Nanobody variants against a thioredoxin family protein

The target is a thioredoxin family protein from Bacteroidota.

Target sequence: MTPEELDQKIKNTQGILVYFKNDFCAPCKALRPKVSDLMETAFPQMEMVVVDTVTHPELAGKYNVFGNPTILVFFEGREYIRKSKYISMPEMQGEVERLYNMVFEA

Starting nanobody, numbered sequentially rather than by an antibody scheme: EVQLVESGGRLVRTGGSLRLSCAASGSISGIVLFGWFRQAPGKEREVVALISGSSGSAWHADFVKGRFTISRDNAKNTVYLQMNSLKPEDTAVYYCAANDDDDVKDYWGQGTQVTVSS

Here is the predicted structure of the unmutated complex.
């Protein structure tokens, strides 16, 4: 996926979470299934995209991402949530839920 | 642990060139990504360029594309930033950074000052 393709996907999707990781990052491996499960169970109208920062430094650079894991959440093409490294699942869930309800329940 | 030491920052005139160096030492075999960042007074730190530790693939921010080039010398464990066609807007403290693959630890150098004068 090119930076232009990801940008278009973000702009064309009402709610999208972008998960930045690499394959050597133990916290990324531990967190990813928790984030995937949360998206499937609590936020089924959102999409999730996974980006490897080591094989795609151009995607990391475009979105000003360096640390892993990094979660970006966009609604209607705008970034509302940016969390890196030590990510609290309850805090992230609460922040996403508030925005999700505004976008999909209105 | 990883130590990063930047060098090469100095005063240069507009249109000039400068090469920054970042010497990496310590447990460096686990580093997967290197980067150069900059921070001007009163501004947020911003990414200038990234280079993959494994593949050597590089990325440069649009505001430096065509002027700056990140590279690395694996034999010397050193990452470079070649800076050409310098502008006063490039004035900042430049930081080298690295990611570790084992515990997602970011390492940062102390920074090196680059000042571009008219």
């Amino acid at each position: 996926m090119t930076p232009e393709e990801l940008d278009q996907k973000i702009k064309n999707t009402q709610g999208i979470l972008v998960y930045f990781k690499n394959d050597f990052c133990a916290p990324c491996k531990a967190l990813r299934p928790k984030v995937s499960d949360l998206m499937e169970t609590a936020f089924p109208q959102m999409e999730m995209v996974v980006v490897d920062t080591v094989t795609h430094p151009e995607l990391a650079g475009k979105y000003n991402v360096f640390g892993n894991p990094t979660i970006l959440v966009f609604f209607e093409g705008r970034e509302y949530i940016r969390k890196s490294k030590y990510i609290s699942m309850p805090e992230m869930q609460g922040e996403v839920e508030r925005l999700y309800n505004m976008v999909f329940e209105a | 642990e990883v130590q990063l030491v930047e060098s090469g920052g100095r005063l240069v005139r507009t249109g000039g060139s400068l090469r920054l160096s970042c010497a990496a030492s310590g447990s460096i075999s686990g580093i997967v990504l290197f980067g150069w960042f900059r921070q001007a007074p009163g501004k947020e730190r911003e990414v200038v360029a990234l280079i993959s530790g494994s593949s050597g693939s590089a990325w440069h921010a649009d505001f430096v594309k065509g002027r700056f080039t990140i590279s690395r010398d694996n034999a010397k464990n050193t990452v470079y930033l070649q800076m050409n066609s310098l502008k006063p807007e490039d004035t900042a403290v430049y930081y080298c950074a690295a990611n570790d693959d084992d515990d997602v630890k970011d390492y940062w150098g102390q920074g090196t000052q680059v000042t571009v004068s008219s």

All structures and outcomes here come from computation, not from experiment.

1. The binder's D101, in CDR3, rests against target F24. Is a variant with D to S at position 101 predicted to out-bind the starting design? Result: No, it ties. Serine keeps the F24 contact, which suggests that the acidic group adds little in this setting. The starting design stays.

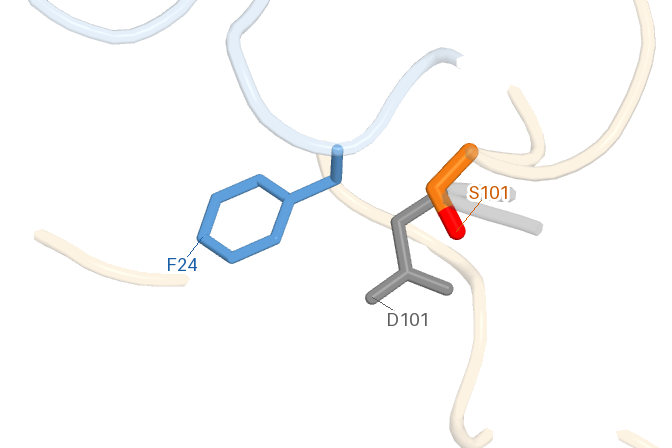
D to S at position 101 beside target F24, with the old side chain gray, the new one orange and target residues blue. These views use one predicted model apiece and draw its polar contacts as dashes; some don't hold up in repeat predictions, and the text doesn't count them.

2. The binder's G35, in CDR1, only grazes target F66. Does G to M at position 35 cost any predicted binding? Result: Yes, binding is lost, and the mutation is dropped. The variant has no reliable modelled placement on the target. Glycine has no side chain, so methionine may fill space that the F66 ring needs.

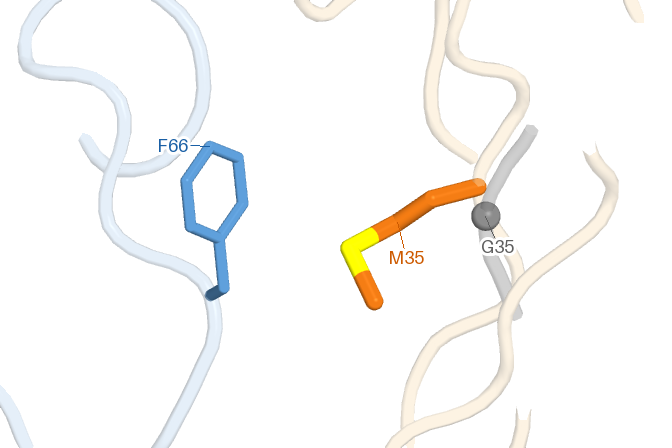
G to M at position 35, beside target F66.

3. The binder's L50, in CDR2, lies against target A60 and F66, and its A97, in CDR3, also meets F66. Do L to W at position 50 and A to K at position 97 improve predicted binding? Result: No, they make it worse, and neither is kept. The new contacts are uncertain. Both mutations add bulk near F66, and lysine brings a charge to a nonpolar patch, so either could be responsible.

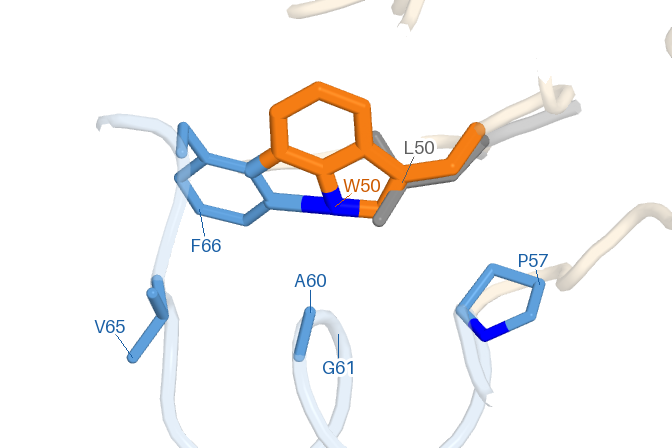
L to W at position 50, with target P57, A60, G61, V65 and F66.

4. The binder's S57, in CDR2, touches target P57, while its D106, in CDR3, touches target F66 and forms a salt bridge with K85. Would S to Y at position 57 with D to W at position 106 be expected to mature affinity? Result: No, predicted affinity erodes, and the pair is discarded. No dependable binding geometry emerges. Tryptophan cannot form the salt bridge, a plausible cost, though the tyrosine may also contribute.

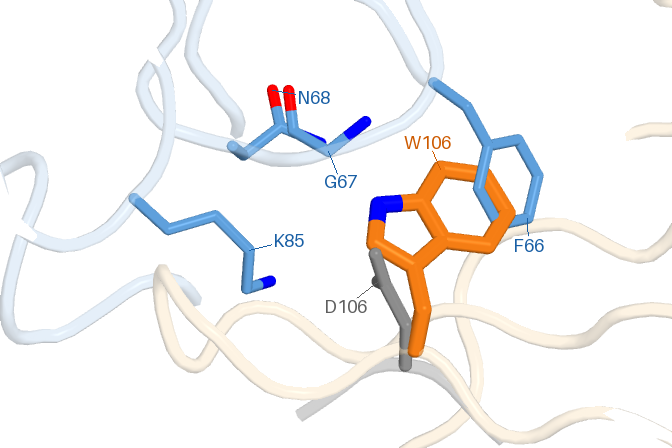
D to W at position 106, laid onto the earlier design's pose, with target F66, G67, N68 and K85.

5. In CDR2, the binder's L50 contacts target A60 and F66, and its S52 just reaches target V54. Compared with the best design so far, do L to G at position 50 and S to T at position 52 give improved predicted binding? Result: No, it declines, and neither is kept. The complex cannot be modelled with confidence. Removing leucine probably takes nonpolar cover away from F66, but its effect is not separated from that of threonine.

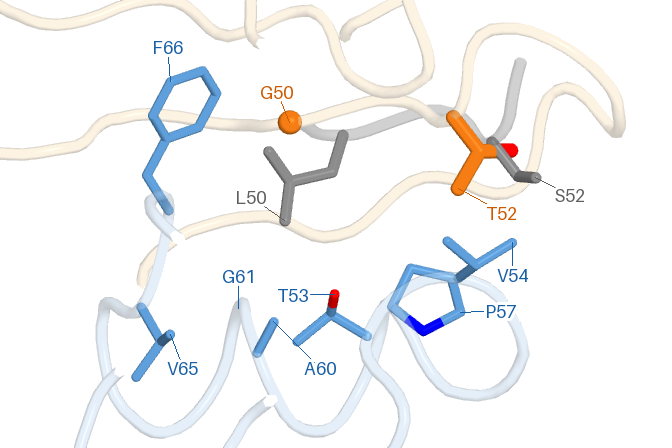
L to G at position 50 and S to T at position 52, with target V54, P57, A60 and F66.

6. The binder's D102, in CDR3, brushes target F24. Can a variant with D to P at position 102 out-bind the best design so far in the prediction? Result: No, it ties. Proline also only skims F24. The neighbouring binder D101 gains a hydrogen bond to target N22 and contact with C25, without a clear benefit. The starting design stays.

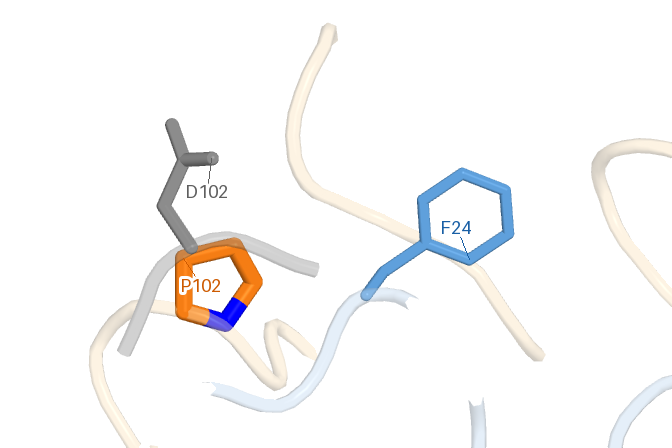
D to P at position 102, beside target F24.

7. The binder's S52 lightly touches target V54, and its S57 sits against target P57. Do S to V at position 52 and S to K at position 57 cost any predicted binding? Result: No, the variant gains binding and becomes the best design so far. V52 nestles against target V54 and P57. K57 keeps the P57 contact, hydrogen-bonds to the target's T55 backbone and forms a salt bridge with E58. Added nonpolar contact and charge pairing may both help, but their shares are unknown.

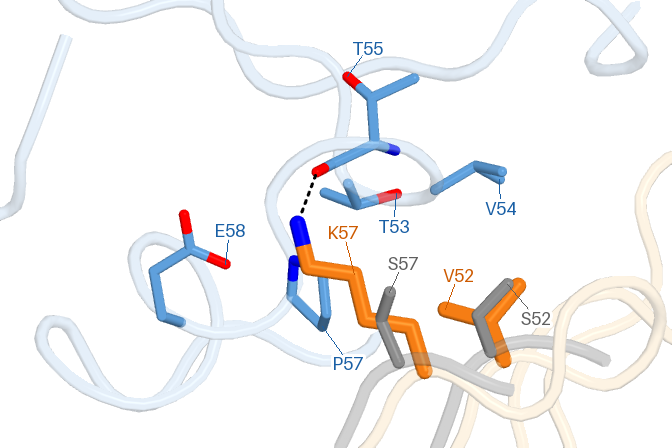
S to V at position 52 and S to K at position 57, with target V54, T55, P57 and E58.

8. The binder's G35 grazes target F66, and its W59, in CDR2, lies on target E58 and G61 in a helix. Do G to E at position 35 and W to Y at position 59 improve predicted binding? Result: No, they make it far worse and are dropped. The binder's placement is uncertain. Glutamate may force bulk and charge against F66, while tyrosine offers the helix a smaller ring.

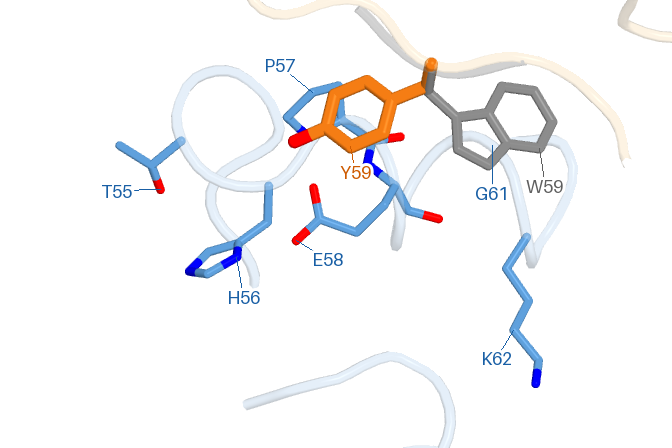
W to Y at position 59, laid onto the earlier design's pose, with target P57, E58, G61 and K62.

9. The binder's F34 and G35, in CDR1, each make only slight contact with target F66. Would F to Y at position 34 with G to Q at position 35 be expected to mature affinity? Result: No, predicted affinity erodes sharply, and neither is kept. Y34 has no consistent target contact. Q35 touches F66 and hydrogen-bonds to its backbone, but binder L33 and L50 both lose F66, with L50 picking up target P57. Glutamine may displace the ring from its nonpolar partners, in line with the other losses involving position 35.

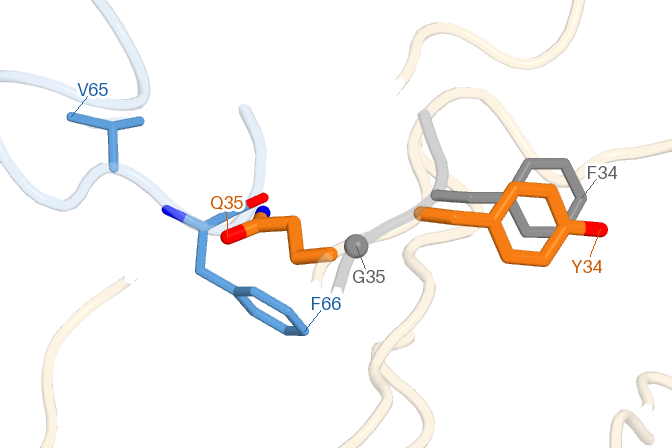
F to Y at position 34 and G to Q at position 35, with target V65 and F66.

10. The binder's L50 meets target A60 and F66, and its K57 engages target T55, P57 and E58. Against the best design so far, do L to I at position 50 and K to N at position 57 give improved predicted binding? Result: No, it declines, so L50 and K57 stay. I50 keeps F66 but loses A60, and N57 holds no lasting contact. Asparagine is shorter than lysine and uncharged, and isoleucine branches nearer the backbone than leucine, so both may lack the needed reach.

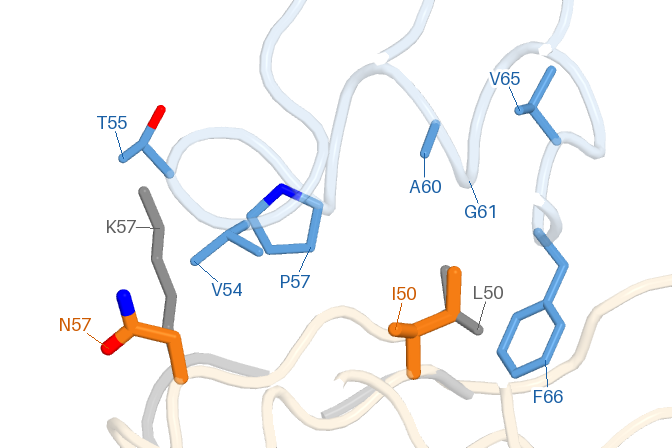
L to I at position 50 and K to N at position 57, with target T55, P57, A60 and F66.

11. The binder's A97 sets its methyl group against target F66. Is a variant with A to I at position 97 predicted to out-bind the best design so far? Result: No, it falls short and is set aside. I97 still meets F66, but binder L50 loses target A60. The larger side chain may nudge the two surfaces out of their close fit.

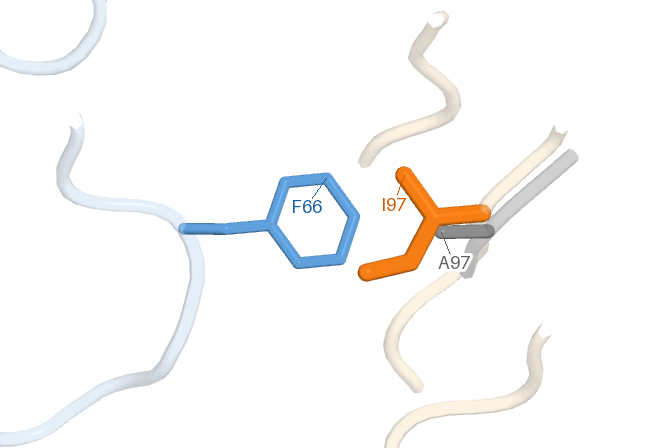
A to I at position 97, beside target F66.

12. With the binder's A97 again resting on target F66, does A to V at position 97 cost any predicted binding? Result: Yes, binding is lost, and alanine stays. V97 keeps the contact, and binder N99 gains a hydrogen bond to the F66 backbone, so the contacts do not explain the loss. Together with isoleucine, valine suggests that there is little room here for a branched side chain.

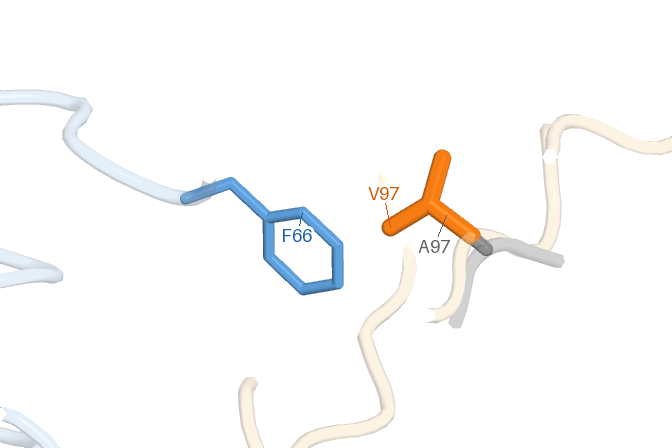
A to V at position 97, beside target F66.

13. The binder's W59 covers target E58 and G61, and its D102 skims target F24. Do W to M at position 59 and D to F at position 102 improve predicted binding? Result: No, they are roughly neutral and are not carried forward. M59 touches target P57, E58 and G61, while F102 hardly meets F24. Flexible methionine seems able to stand in for tryptophan, although the two mutations could offset each other.

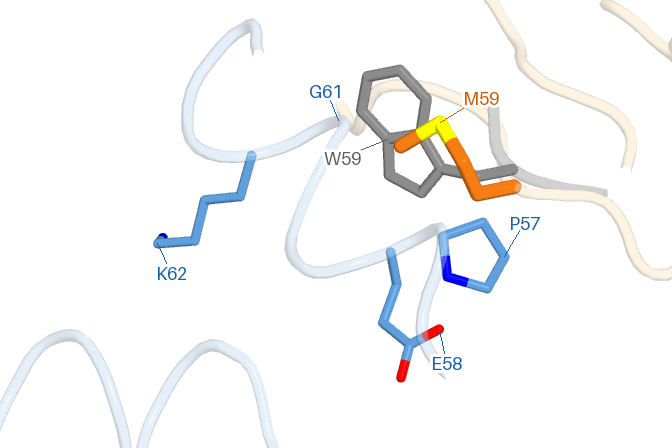
W to M at position 59, with target P57, E58, G61 and K62.

14. The binder's V52 sits against target V54 and P57, and its W59 against target E58 and G61. Would V to Y at position 52 with W to Q at position 59 be expected to mature affinity? Result: No, predicted affinity erodes greatly, and both are dropped. There is no trustworthy model of the new contacts. Tyrosine may be too large for valine's niche, and polar glutamine may cover the helix poorly.

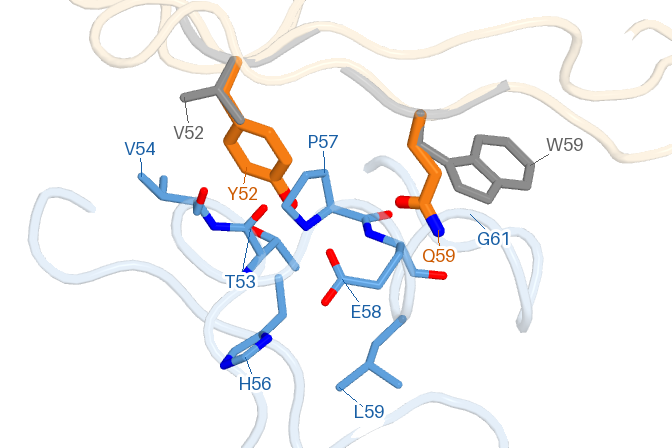
V to Y at position 52 and W to Q at position 59, laid onto the earlier design's pose, with target V54, P57, E58 and G61.

15. The binder's L33, in CDR1, contacts target F66, and its V104, in CDR3, contacts target P27, K85 and Y86. Compared with the best design so far, do L to M at position 33 and V to Y at position 104 give improved predicted binding? Result: Yes, it improves, and both are carried forward. Each new residue keeps the same partners. Binder N99 gains a hydrogen bond to the F66 backbone, while binder D106 loses its packing against K85 but keeps the salt bridge. Tyrosine may cover its patch more fully and methionine may mould better to F66, but neither is tested alone.

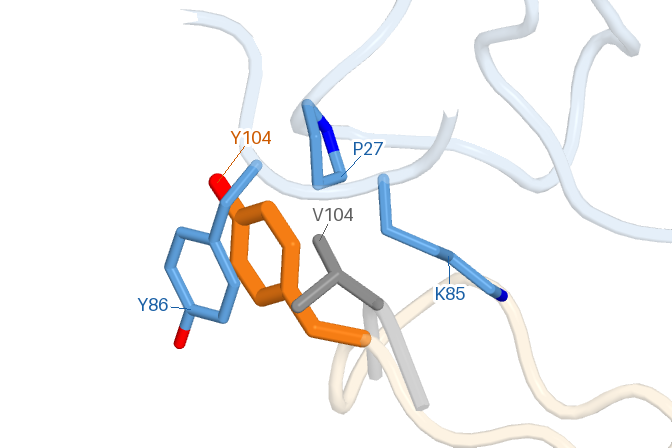
V to Y at position 104, with target P27, K85 and Y86.

16. The binder's V52 touches target V54 and P57, while its D106 touches target F66 and pairs with the charge of K85. Can V to I at position 52 with D to L at position 106 out-bind the best design so far in the prediction? Result: No, the variant falls short and is discarded. I52 keeps both partners, and L106 lies against F66 and K85 but cannot form a salt bridge. Binder K57 also loses its bridge to target E58, so lost charge pairing is a likely cause.

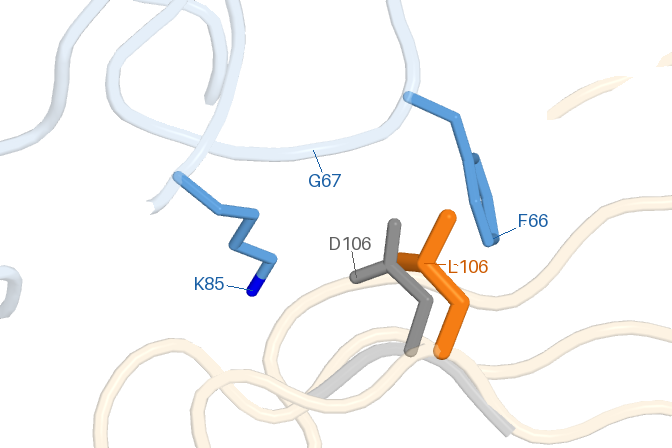
D to L at position 106, with target F66, G67 and K85.

17. The binder's D101 now hydrogen-bonds to target N22 and N68, lies against C25 and N68, and forms a salt bridge with K85. Its D102 grazes target F24, A26 and P27. Do D to W at position 101 and D to V at position 102 cost any predicted binding? Result: No cost; binding holds, though neither is adopted. W101 rests on F24, and V102 makes no consistent contact. Binder Y104 trades packing against target K85 and Y86 for C25 contact and a backbone hydrogen bond to K85, while binder D106 shifts its packing from F66 to K85. The new contacts may balance those lost.

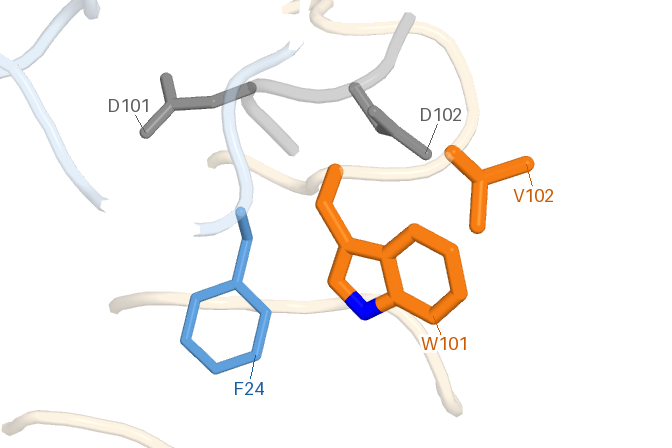
D to W at position 101 and D to V at position 102 beside target F24, with the old binder laid onto the new pose.

18. The binder's D102 makes only glancing contact with target F24, A26 and P27. Does D to P at position 102 improve predicted binding over the best design so far? Result: Yes, and it is kept. P102 settles against F24, binder Y104 adds target C25 and P69, and the backbone of binder framework residue R45 hydrogen-bonds to target N64. Binder D106 loses target F66. Proline restricts the backbone and may hold CDR3 in a favorable shape. Since it ties in variant 6, its benefit appears to depend on mutations adopted since, perhaps the nearby Y104.

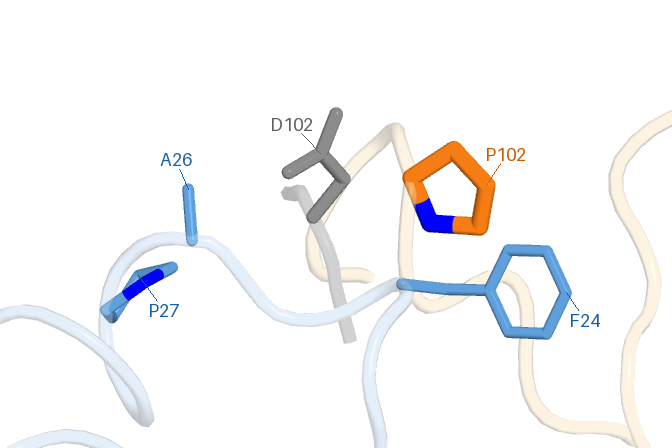
D to P at position 102, with target F24, A26 and P27.

19. The binder's L50 rests on target A60 and F66, and its K57 engages target T55, P57 and E58. Would L to Y at position 50 with K to W at position 57 be expected to mature affinity? Result: No, predicted affinity erodes severely, and neither is kept. Y50 adds target G61 and a hydrogen bond to the V65 backbone, but binder M33 loses F66. W57 retains only P57. Crowding near F66 and the loss of lysine's polar bonds probably outweigh the additions.

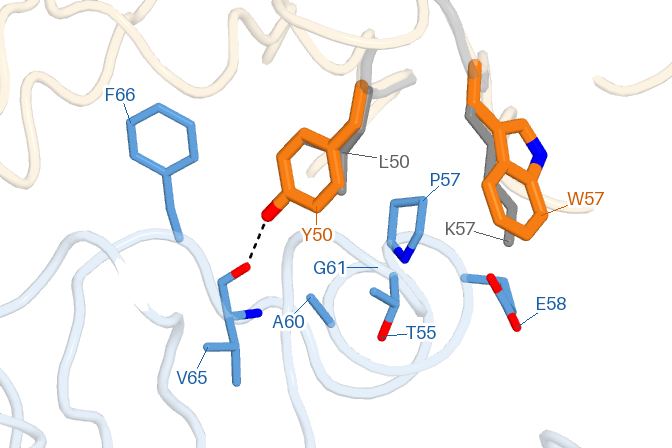
L to Y at position 50 and K to W at position 57, with target T55, P57, E58, A60, G61, V65 and F66.

The best design overall is variant 18, with a confidently modelled interface and far better predicted binding than the start. It carries L to M at position 33, S to V at position 52, S to K at position 57, D to P at position 102 and V to Y at position 104.

Final sequence: EVQLVESGGRLVRTGGSLRLSCAASGSISGIVMFGWFRQAPGKEREVVALIVGSSGKAWHADFVKGRFTISRDNAKNTVYLQMNSLKPEDTAVYYCAANDDPDYKDYWGQGTQVTVSS

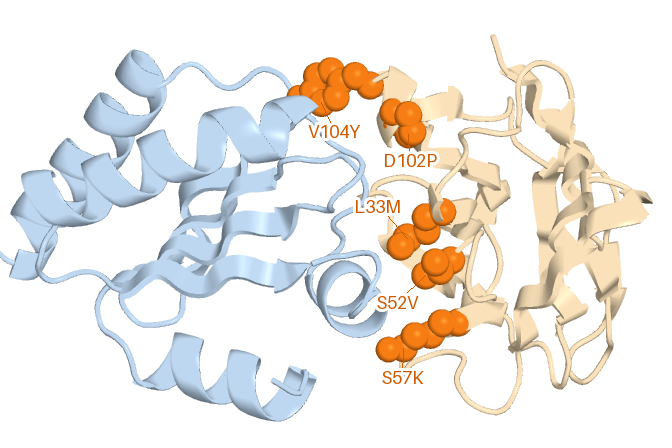
The whole final complex, with the target pale blue, the binder pale orange and side chains that differ from the start as orange spheres.

The predictions favor a snug, largely nonpolar seat for target F66, formed by binder M33, F37, L50 and A97, with N99 bonding to the F66 backbone. Single mutations argue for keeping glycine at position 35 and alanine at 97. Leucine appears best at 50, although every replacement comes with a second mutation.

Around the target helix that begins at P57, they favor a compact nonpolar residue at binder position 52, lysine at 57 to reach target T55 and E58, and a large nonpolar residue at 59, either tryptophan or possibly methionine. In CDR3, they favor tyrosine at 104 (tested together with M33), proline at 102 once the other mutations are present, and aspartate at 106 opposite target K85. Binder position 101 is more tolerant.

The changes to avoid are added bulk or charge at binder positions 35 and 97, large rings at 50 and probably 52, and loss of the salt bridges to target E58 and K85. In these predictions, an extra hydrogen bond does not rescue a variant that disturbs the fit around target F66.